Student: The target is Structural protein P5: MIPRGIRNNNPGNIRHGEKWQGLAKDQKDESFCTFETPEYGIRALCKIIKTYRNKYGLKTVKEIIDRFAPPVENDTKAYINHVANALDIEPTTEFDLNQDNLLILIKSIIKHENGIQPYSNETIIKGINMS

The starting nanobody, numbered sequentially along its chain, is: EVQLLESGGGLVQPGGSLRLSCAASGRTTSTYYLAWFRQAPGKERELVSEIRDDGSTYYADSVKGRFTISRDNSKNTLYLQMNSLKPEDTAVYYCNAGKIGDSDDDDYWGQGTLVTVSS

The predicted pose of the binder on its target:
Amino acid sequence: MIPRGIRNNNPGNIRHGEKWQGLAKDQKDESFCTFETPEYGIRALCKIIKTYRNKYGLKTVKEIIDRFAPPVENDTKAYINHVANALDIEPTTEFDLNQDNLLILIKSIIKHENGIQPYSNETIIKGINMS
Amino acid sequence: EVQLLESGGGLVQPGGSLRLSCAASGRTTSTYYLAWFRQAPGKERELVSEIRDDGSTYYADSVKGRFTISRDNSKNTLYLQMNSLKPEDTAVYYCNAGKIGDSDDDDYWGQGTLVTVSS
Repeated sequence: MIPRGIRNNNPGNIRHGEKWQGLAKDQKDESFCTFETPEYGIRALCKIIKTYRNKYGLKTVKEIIDRFAPPVENDTKAYINHVANALDIEPTTEFDLNQDNLLILIKSIIKHENGIQPYSNETIIKGINMS
Repeated sequence: EVQLLESGGGLVQPGGSLRLSCAASGRTTSTYYLAWFRQAPGKERELVSEIRDDGSTYYADSVKGRFTISRDNSKNTLYLQMNSLKPEDTAVYYCNAGKIGDSDDDDYWGQGTLVTVSS
């Protein structure tokens, strides 16, 4: 069974309410956006992360994930640890949004959100560069 | 077309409380993230707290357990209840209505209200 975020080309599970490039004309999912391609869905995720840094000053895994997936249960702590481990840093360590770090960060978010990370590095890097 | 006006700032002793208000006028803010930011002299502006239209909230670690964000949609007003205030909470507090997506619209910001925590 294909995860919902993968079916929607929206591996960050971004909810409706914002204007996005590459939204599919047919929005069948009532909660989450559908993008025309996975690159557009990844682009949107990358833009969220960059906005968190550049507008809101969120510079650590803990800050980014707390905002992205606000804690209502213990799952946010596990999410933070998963992403921080993938980057090989502490959850409270400030890190730069260079392409290497963005690639790791986005892959770990996709894996956590969907249970799988099915995309090639080329696809993810294309989404990063579109943002 | 959205105007934000903060009020409720002032001088307070450590351990005291203040309630900030942000009155929104103009078009609806129902699709915006509503947030409080603060900026102390010589520091970057930092996100303090945010509330979304589904009622979910975010708090910076420095204020968790002491500050409470809320909104009253009938009055188009955002609030920040600040308890157990500390000298390090001294800052100008700004109300913000923003979007994250590809909108051409800039964020809306209030003019700020000063909070001074000093004995």

Tutor: All the structures and outcomes we discuss come from a prediction model, so real binding may differ.

Student: The first trial combines Y33D, E50A, I100V and D102Y in the binder. What happens?

Tutor: It ranks far lower than the starting design, which remains the parent. Originally, binder Y33 and E50 meet target R67, I100 lies against target I48, T51 and Y56, and D102 forms a salt bridge with target R43. The variant cannot be placed reliably, and no single replacement can be blamed.

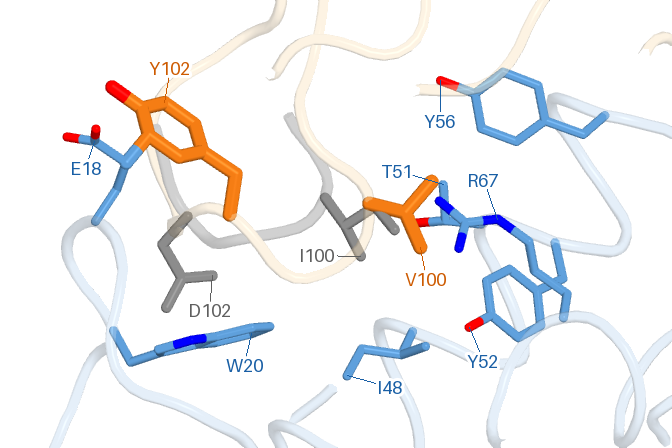
I100V and D102Y near target W20, I48, T51 and Y56, with old side chains gray, new ones orange and target residues blue. Dashes in these pictures mark polar contacts in a single prediction; the text goes by what most predictions agree on, which may be fewer bonds.

Student: What about N96H, in CDR3?

Tutor: The modelled interface improves, and this becomes the parent. Asparagine has no consistent partner, whereas histidine rests against target Y56. Its ring probably offers the tyrosine a broader packing surface.

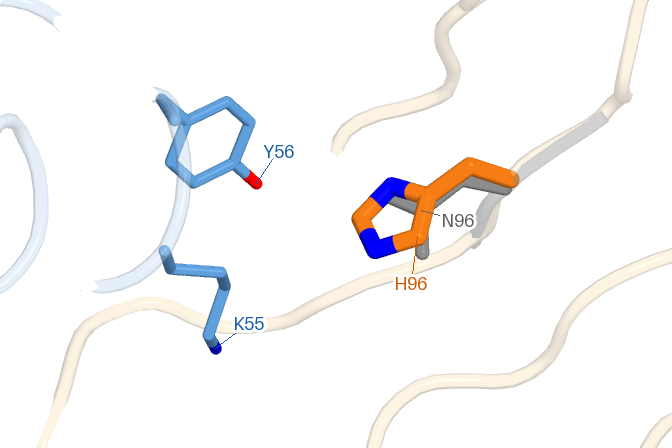
N96H beside target K55 and Y56.

Student: And Y58D, in CDR2?

Tutor: The predicted effect is negative. The tyrosine packs against target D66 and R67, but aspartate hardly reaches them, and binder Y33 also loses R67. A short acid likely covers too little surface, and may be unwelcome beside D66.

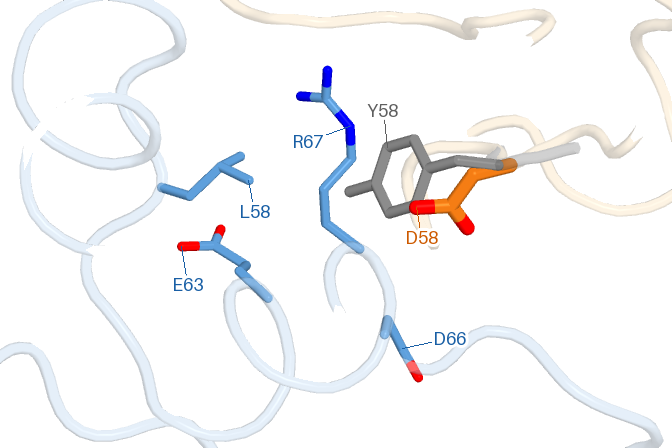
Y58D with target L58, E63, D66 and R67.

Student: How does Y33S, in CDR1, fare?

Tutor: It ranks higher and is carried forward. Serine gives up the tyrosine's packing on target R67, only grazing that residue and target Y56, while binder H96 gains contact with target K55. Removing bulk may let neighbouring residues settle closer.

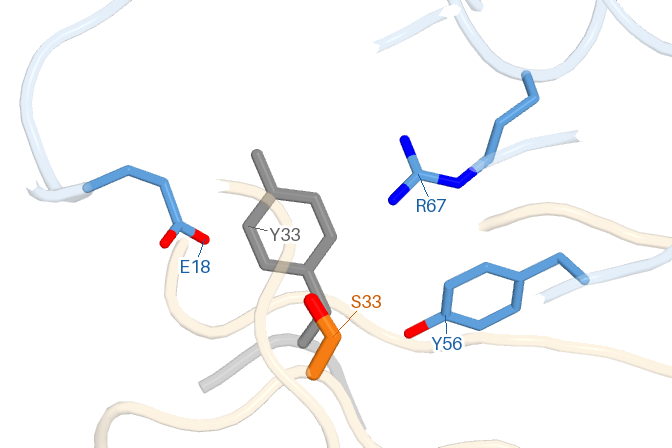
Y33S with target E18, Y56 and R67.

Student: What does S56H do in CDR2?

Tutor: The ranking is essentially unchanged, so the parent stays. Serine has no lasting contact, while histidine touches target P70 and E73 and hydrogen bonds to the latter. These added contacts bring no evident gain.

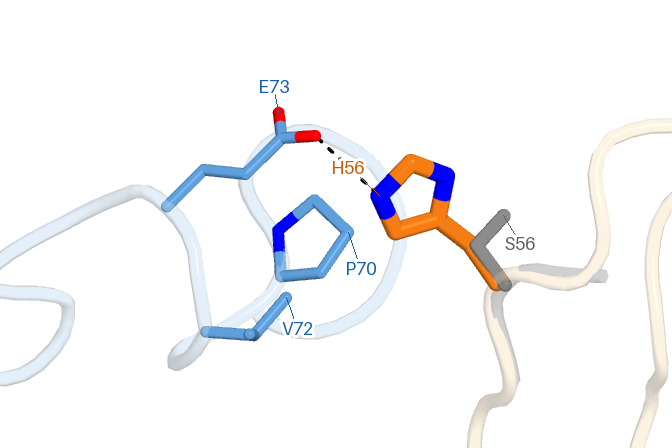
S56H near target P70, V72 and E73.

Student: Staying in CDR2, what about E50Y?

Tutor: It is predicted to bind worse. Tyrosine still lies against target R67 but cannot form glutamate's salt bridge, and binder K64 loses its bridge to target D66. In this parent, the ring apparently does not make up for the lost charge pairs.

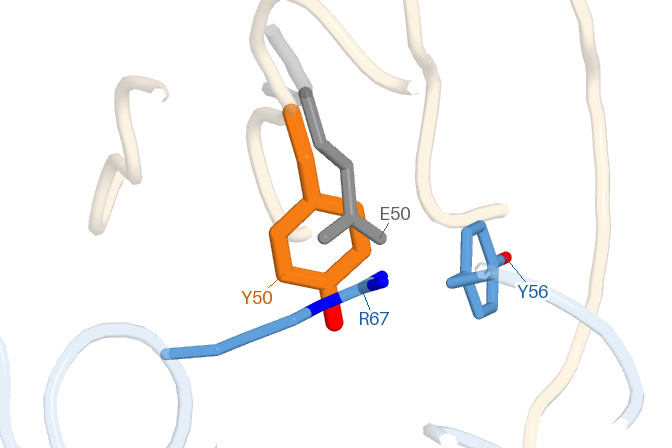
E50Y beside target Y56 and R67.

Student: And Y58W?

Tutor: It ranks about level with the parent and is not kept. Tryptophan covers target L58, D66 and R67 just as tyrosine does, although the bridge from binder K64 to D66 disappears. Either aromatic seems adequate here.

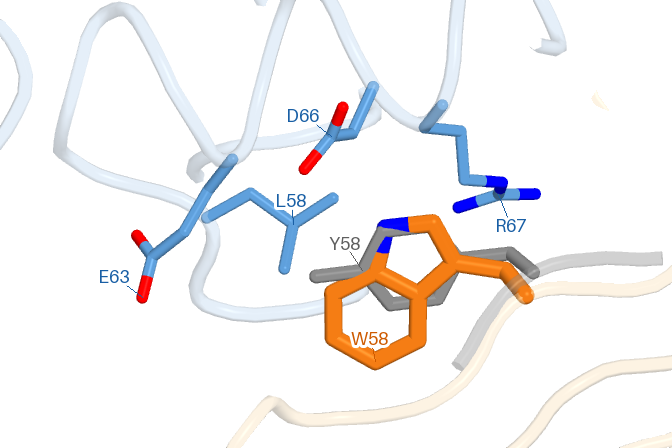
Y58W with target L58, D66 and R67.

Student: What comes of T57P, Y58R, G101D and D102N together?

Tutor: The modelled interface deteriorates sharply. The binding pose shifts, and P57 loses threonine's faint contact with target P70. Binder R58 sits near target R67 and binder D101 near target E18, both like-charge pairings, though D101 also bridges to R67. N102 lacks the salt bridges to target R43 and K47, which pass to binder D104. Repulsion may contribute, but the effects cannot be separated.

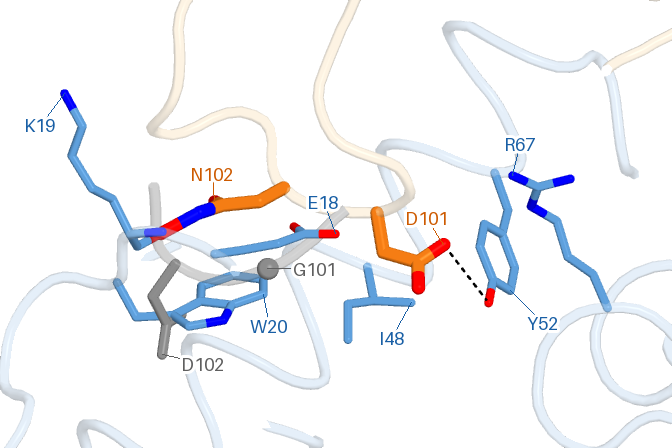
D102N and G101D near target E18, W20, Y52 and R67, with the old binder laid onto the new pose.

Student: How about K99R, in CDR3?

Tutor: The predicted effect is neutral, and the parent stands. Both residues hydrogen bond to target K55 through their backbone, which may be why the side chain matters little. Binder I100 loses its contact with target Y56 at no apparent cost.

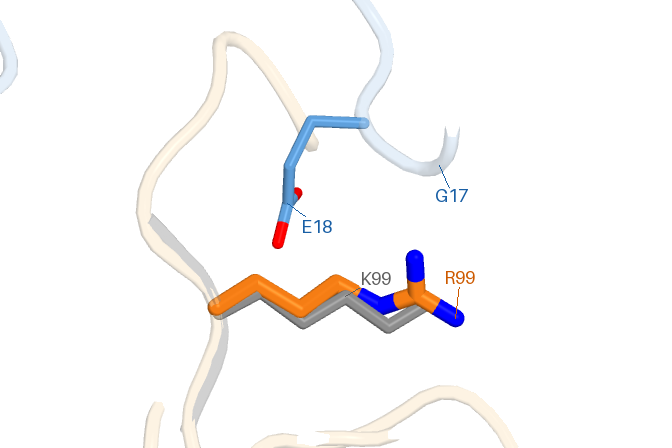
K99R near target G17 and E18.

Student: Suppose we combine Y58K, G98L, G101M and D102S?

Tutor: The ranking hardly moves, so none is adopted. K58 trades aromatic packing for a hydrogen bond to the backbone of target D66. L98 covers target T51, K55 and Y56, where glycine only brushes Y56, and M101 packs against target E18. S102 loses both salt bridges but hydrogen bonds to target R43. Gains and losses may cancel.

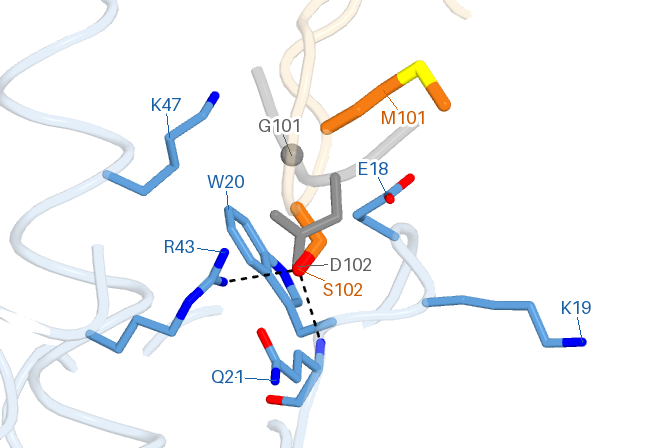
D102S and G101M with target E18, W20, R43 and K47.

Student: What does G101T do alone?

Tutor: It ranks much lower. Glycine's backbone bonds to target E18, whereas threonine packs against E18 and bonds to the backbone of target K19. Binder I100 loses its own bond to E18, and binder H96 leaves target K55 and Y56. Since methionine is tolerated in the previous combination, the trouble may be threonine's branching next to the backbone, which could reshape the loop.

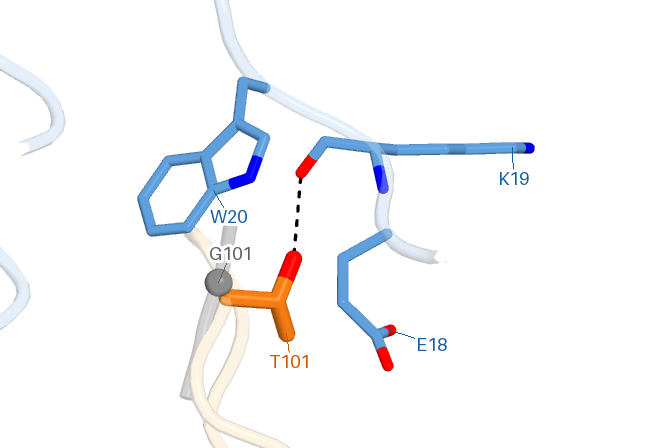
G101T with target E18, K19 and W20.

Student: And G98N, D102G, S103D and D107E, all in CDR3?

Tutor: The predicted effect is strongly negative. D103 takes over the contacts of D102, including the bridges to target R43 and K47. E107 keeps the bridge to target K55, and N98 only skims the target. Binder H96 and K99, however, both lose K55. Moving the acid along by one residue may distort the loop, though no replacement is isolated.

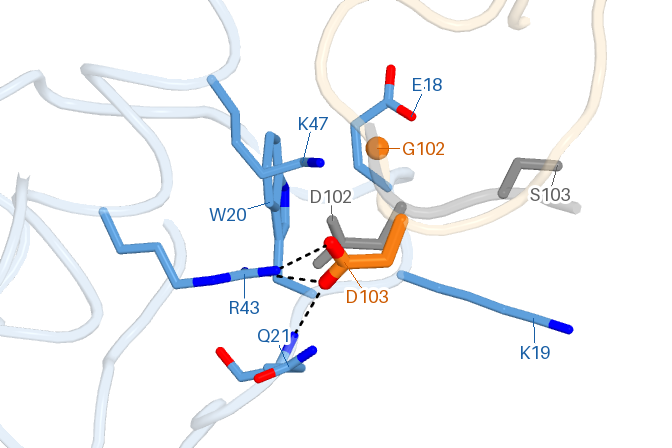
D102G and S103D with target K19, W20, R43 and K47.

Student: What about H96F?

Tutor: It is predicted to bind about as well, and histidine stays. Phenylalanine keeps the packing against target Y56 but drops target K55, suggesting that a ring beside Y56 is what counts.

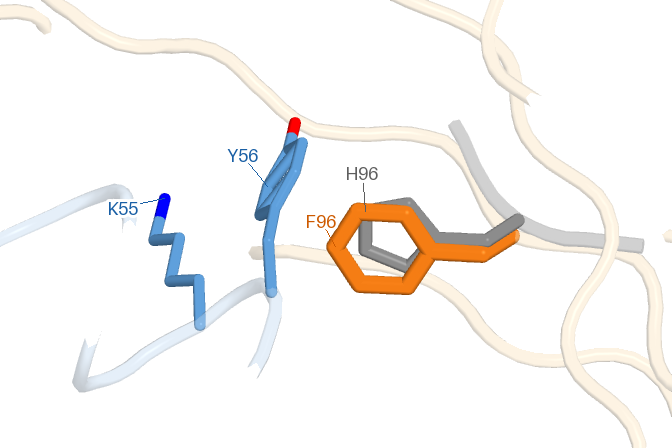
H96F beside target K55 and Y56.

Student: And the reversion, H96N?

Tutor: That ranks lower. Asparagine loses target Y56 and scarcely reaches target K55, and binder K99 no longer bonds to K55. Binder E50 picks up Y56, apparently without compensating. This again points to a ring at position 96.

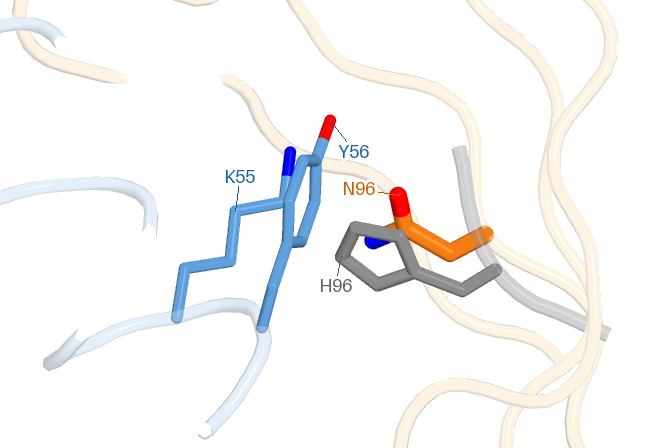
H96N beside target K55 and Y56.

Student: How does D102Y fare by itself?

Tutor: It is predicted to bind far worse, with no dependable placement on the target. Aspartate lies against target W20, hydrogen bonds to the backbone of target K19 and Q21, and pairs with target R43 and K47. A bulky, neutral ring probably cannot fit that polar site. This replacement could suffice to explain the first trial.

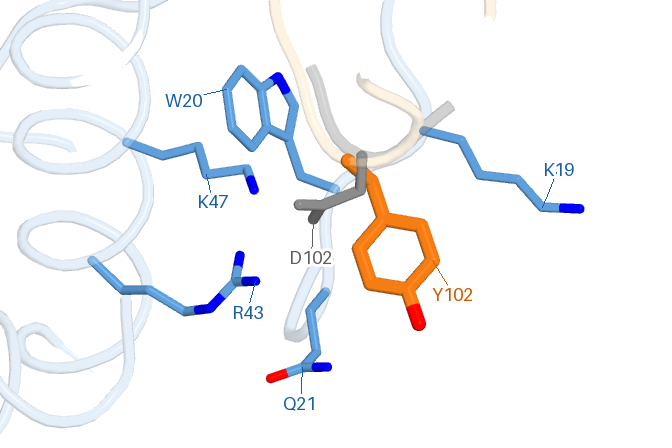
D102Y with target K19, W20, Q21, R43 and K47.

Student: What happens with I100R?

Tutor: The modelled interface deteriorates. Arginine keeps target I48, forms a salt bridge with target E18 and hydrogen bonds to target Y52. It gives up isoleucine's packing on target T51 and Y56, however, and binder G101 loses its backbone bond to E18. This patch seems to prefer a compact hydrophobic side chain.

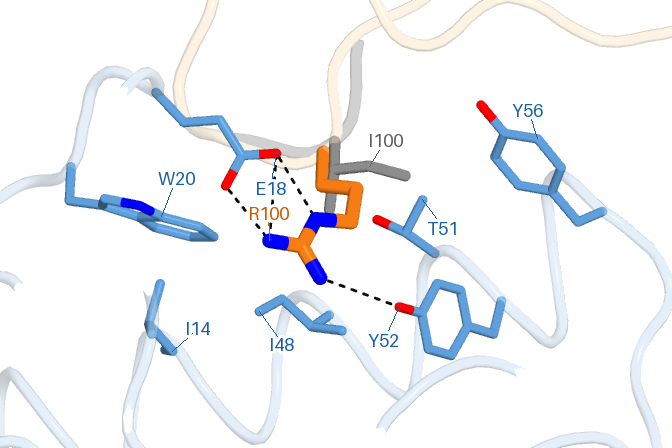
I100R with target E18, I48, T51, Y52 and Y56.

Student: What about E50Y, S56H, Y58W and G98L together?

Tutor: The combination ranks higher and becomes the parent. Y50 trades its salt bridge for packing on both target Y56 and R67. Binder H56 gains target P70 and P71, and L98 packs against target K55 and Y56, while W58 retains only a light touch on target D66. Binder S33 and A35 also gain contact with Y56.

E50Y alone ranks lower, S56H and Y58W alone are neutral, and G98L otherwise appears only in a neutral combination. Enclosing target Y56 more fully may explain the gain, but no single replacement earns the credit.

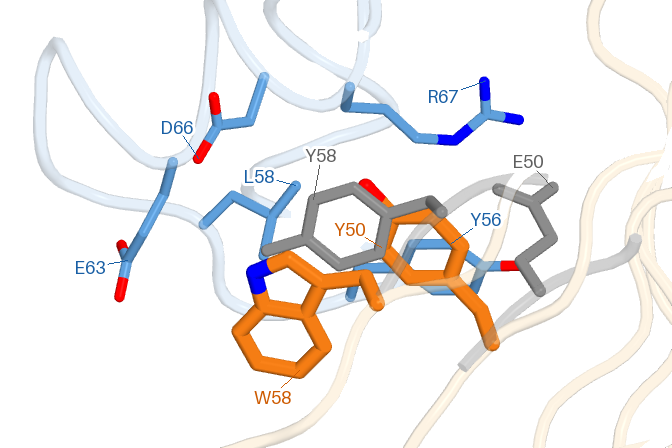
E50Y and Y58W with target Y56, L58, D66 and R67.

Student: And D102S on this parent?

Tutor: It ranks far lower and is dropped. Serine keeps contact with target K19, W20 and Q21, and its backbone bonds to target R43, but the salt bridges to R43 and K47 vanish. The charge therefore seems important. In the earlier neutral combination containing D102S, the other replacements may mask its cost.

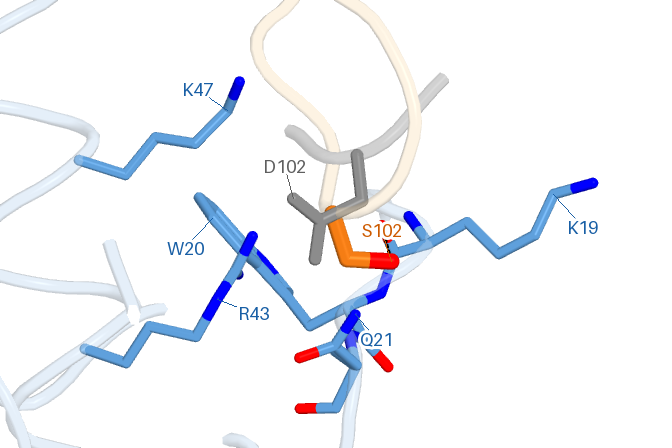
D102S with target K19, W20, Q21, R43 and K47.

Student: Which design is best overall?

Tutor: The one carrying Y33S, E50Y, S56H, Y58W, N96H and G98L, which ranks far above the start and has a confidently predicted interface: EVQLLESGGGLVQPGGSLRLSCAASGRTTSTYSLAWFRQAPGKERELVSYIRDDGHTWYADSVKGRFTISRDNSKNTLYLQMNSLKPEDTAVYYCHALKIGDSDDDDYWGQGTLVTVSS

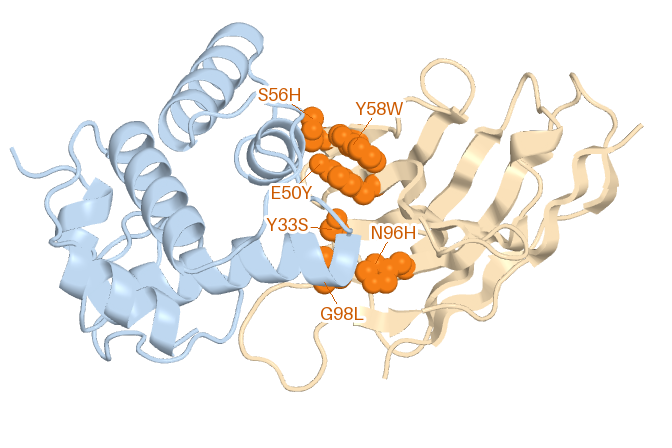
The final complex, with the target pale blue, the binder pale orange and side chains that differ from the start as orange spheres.

Student: So what does this target want from a binder?

Tutor: The predictions favor an aspartate at binder position 102, paired with target R43 and K47, and a compact hydrophobic residue at 100, against target I48, T51 and Y52. They also favor surrounding target Y56, with a ring at binder 96, a small residue at 33 and framework F37 and L47 alongside. Binder Y50, H56, W58 and L98 are favored as a group, extending the packing toward target R67, P70 and P71. Binder D106 and D107 pair with target K55, though neither is tested alone.

The predictions argue against tyrosine or an uncompensated loss of charge at binder 102, threonine at 101, arginine at 100, aspartate at 58, and tyrosine at 50 without its accompanying replacements.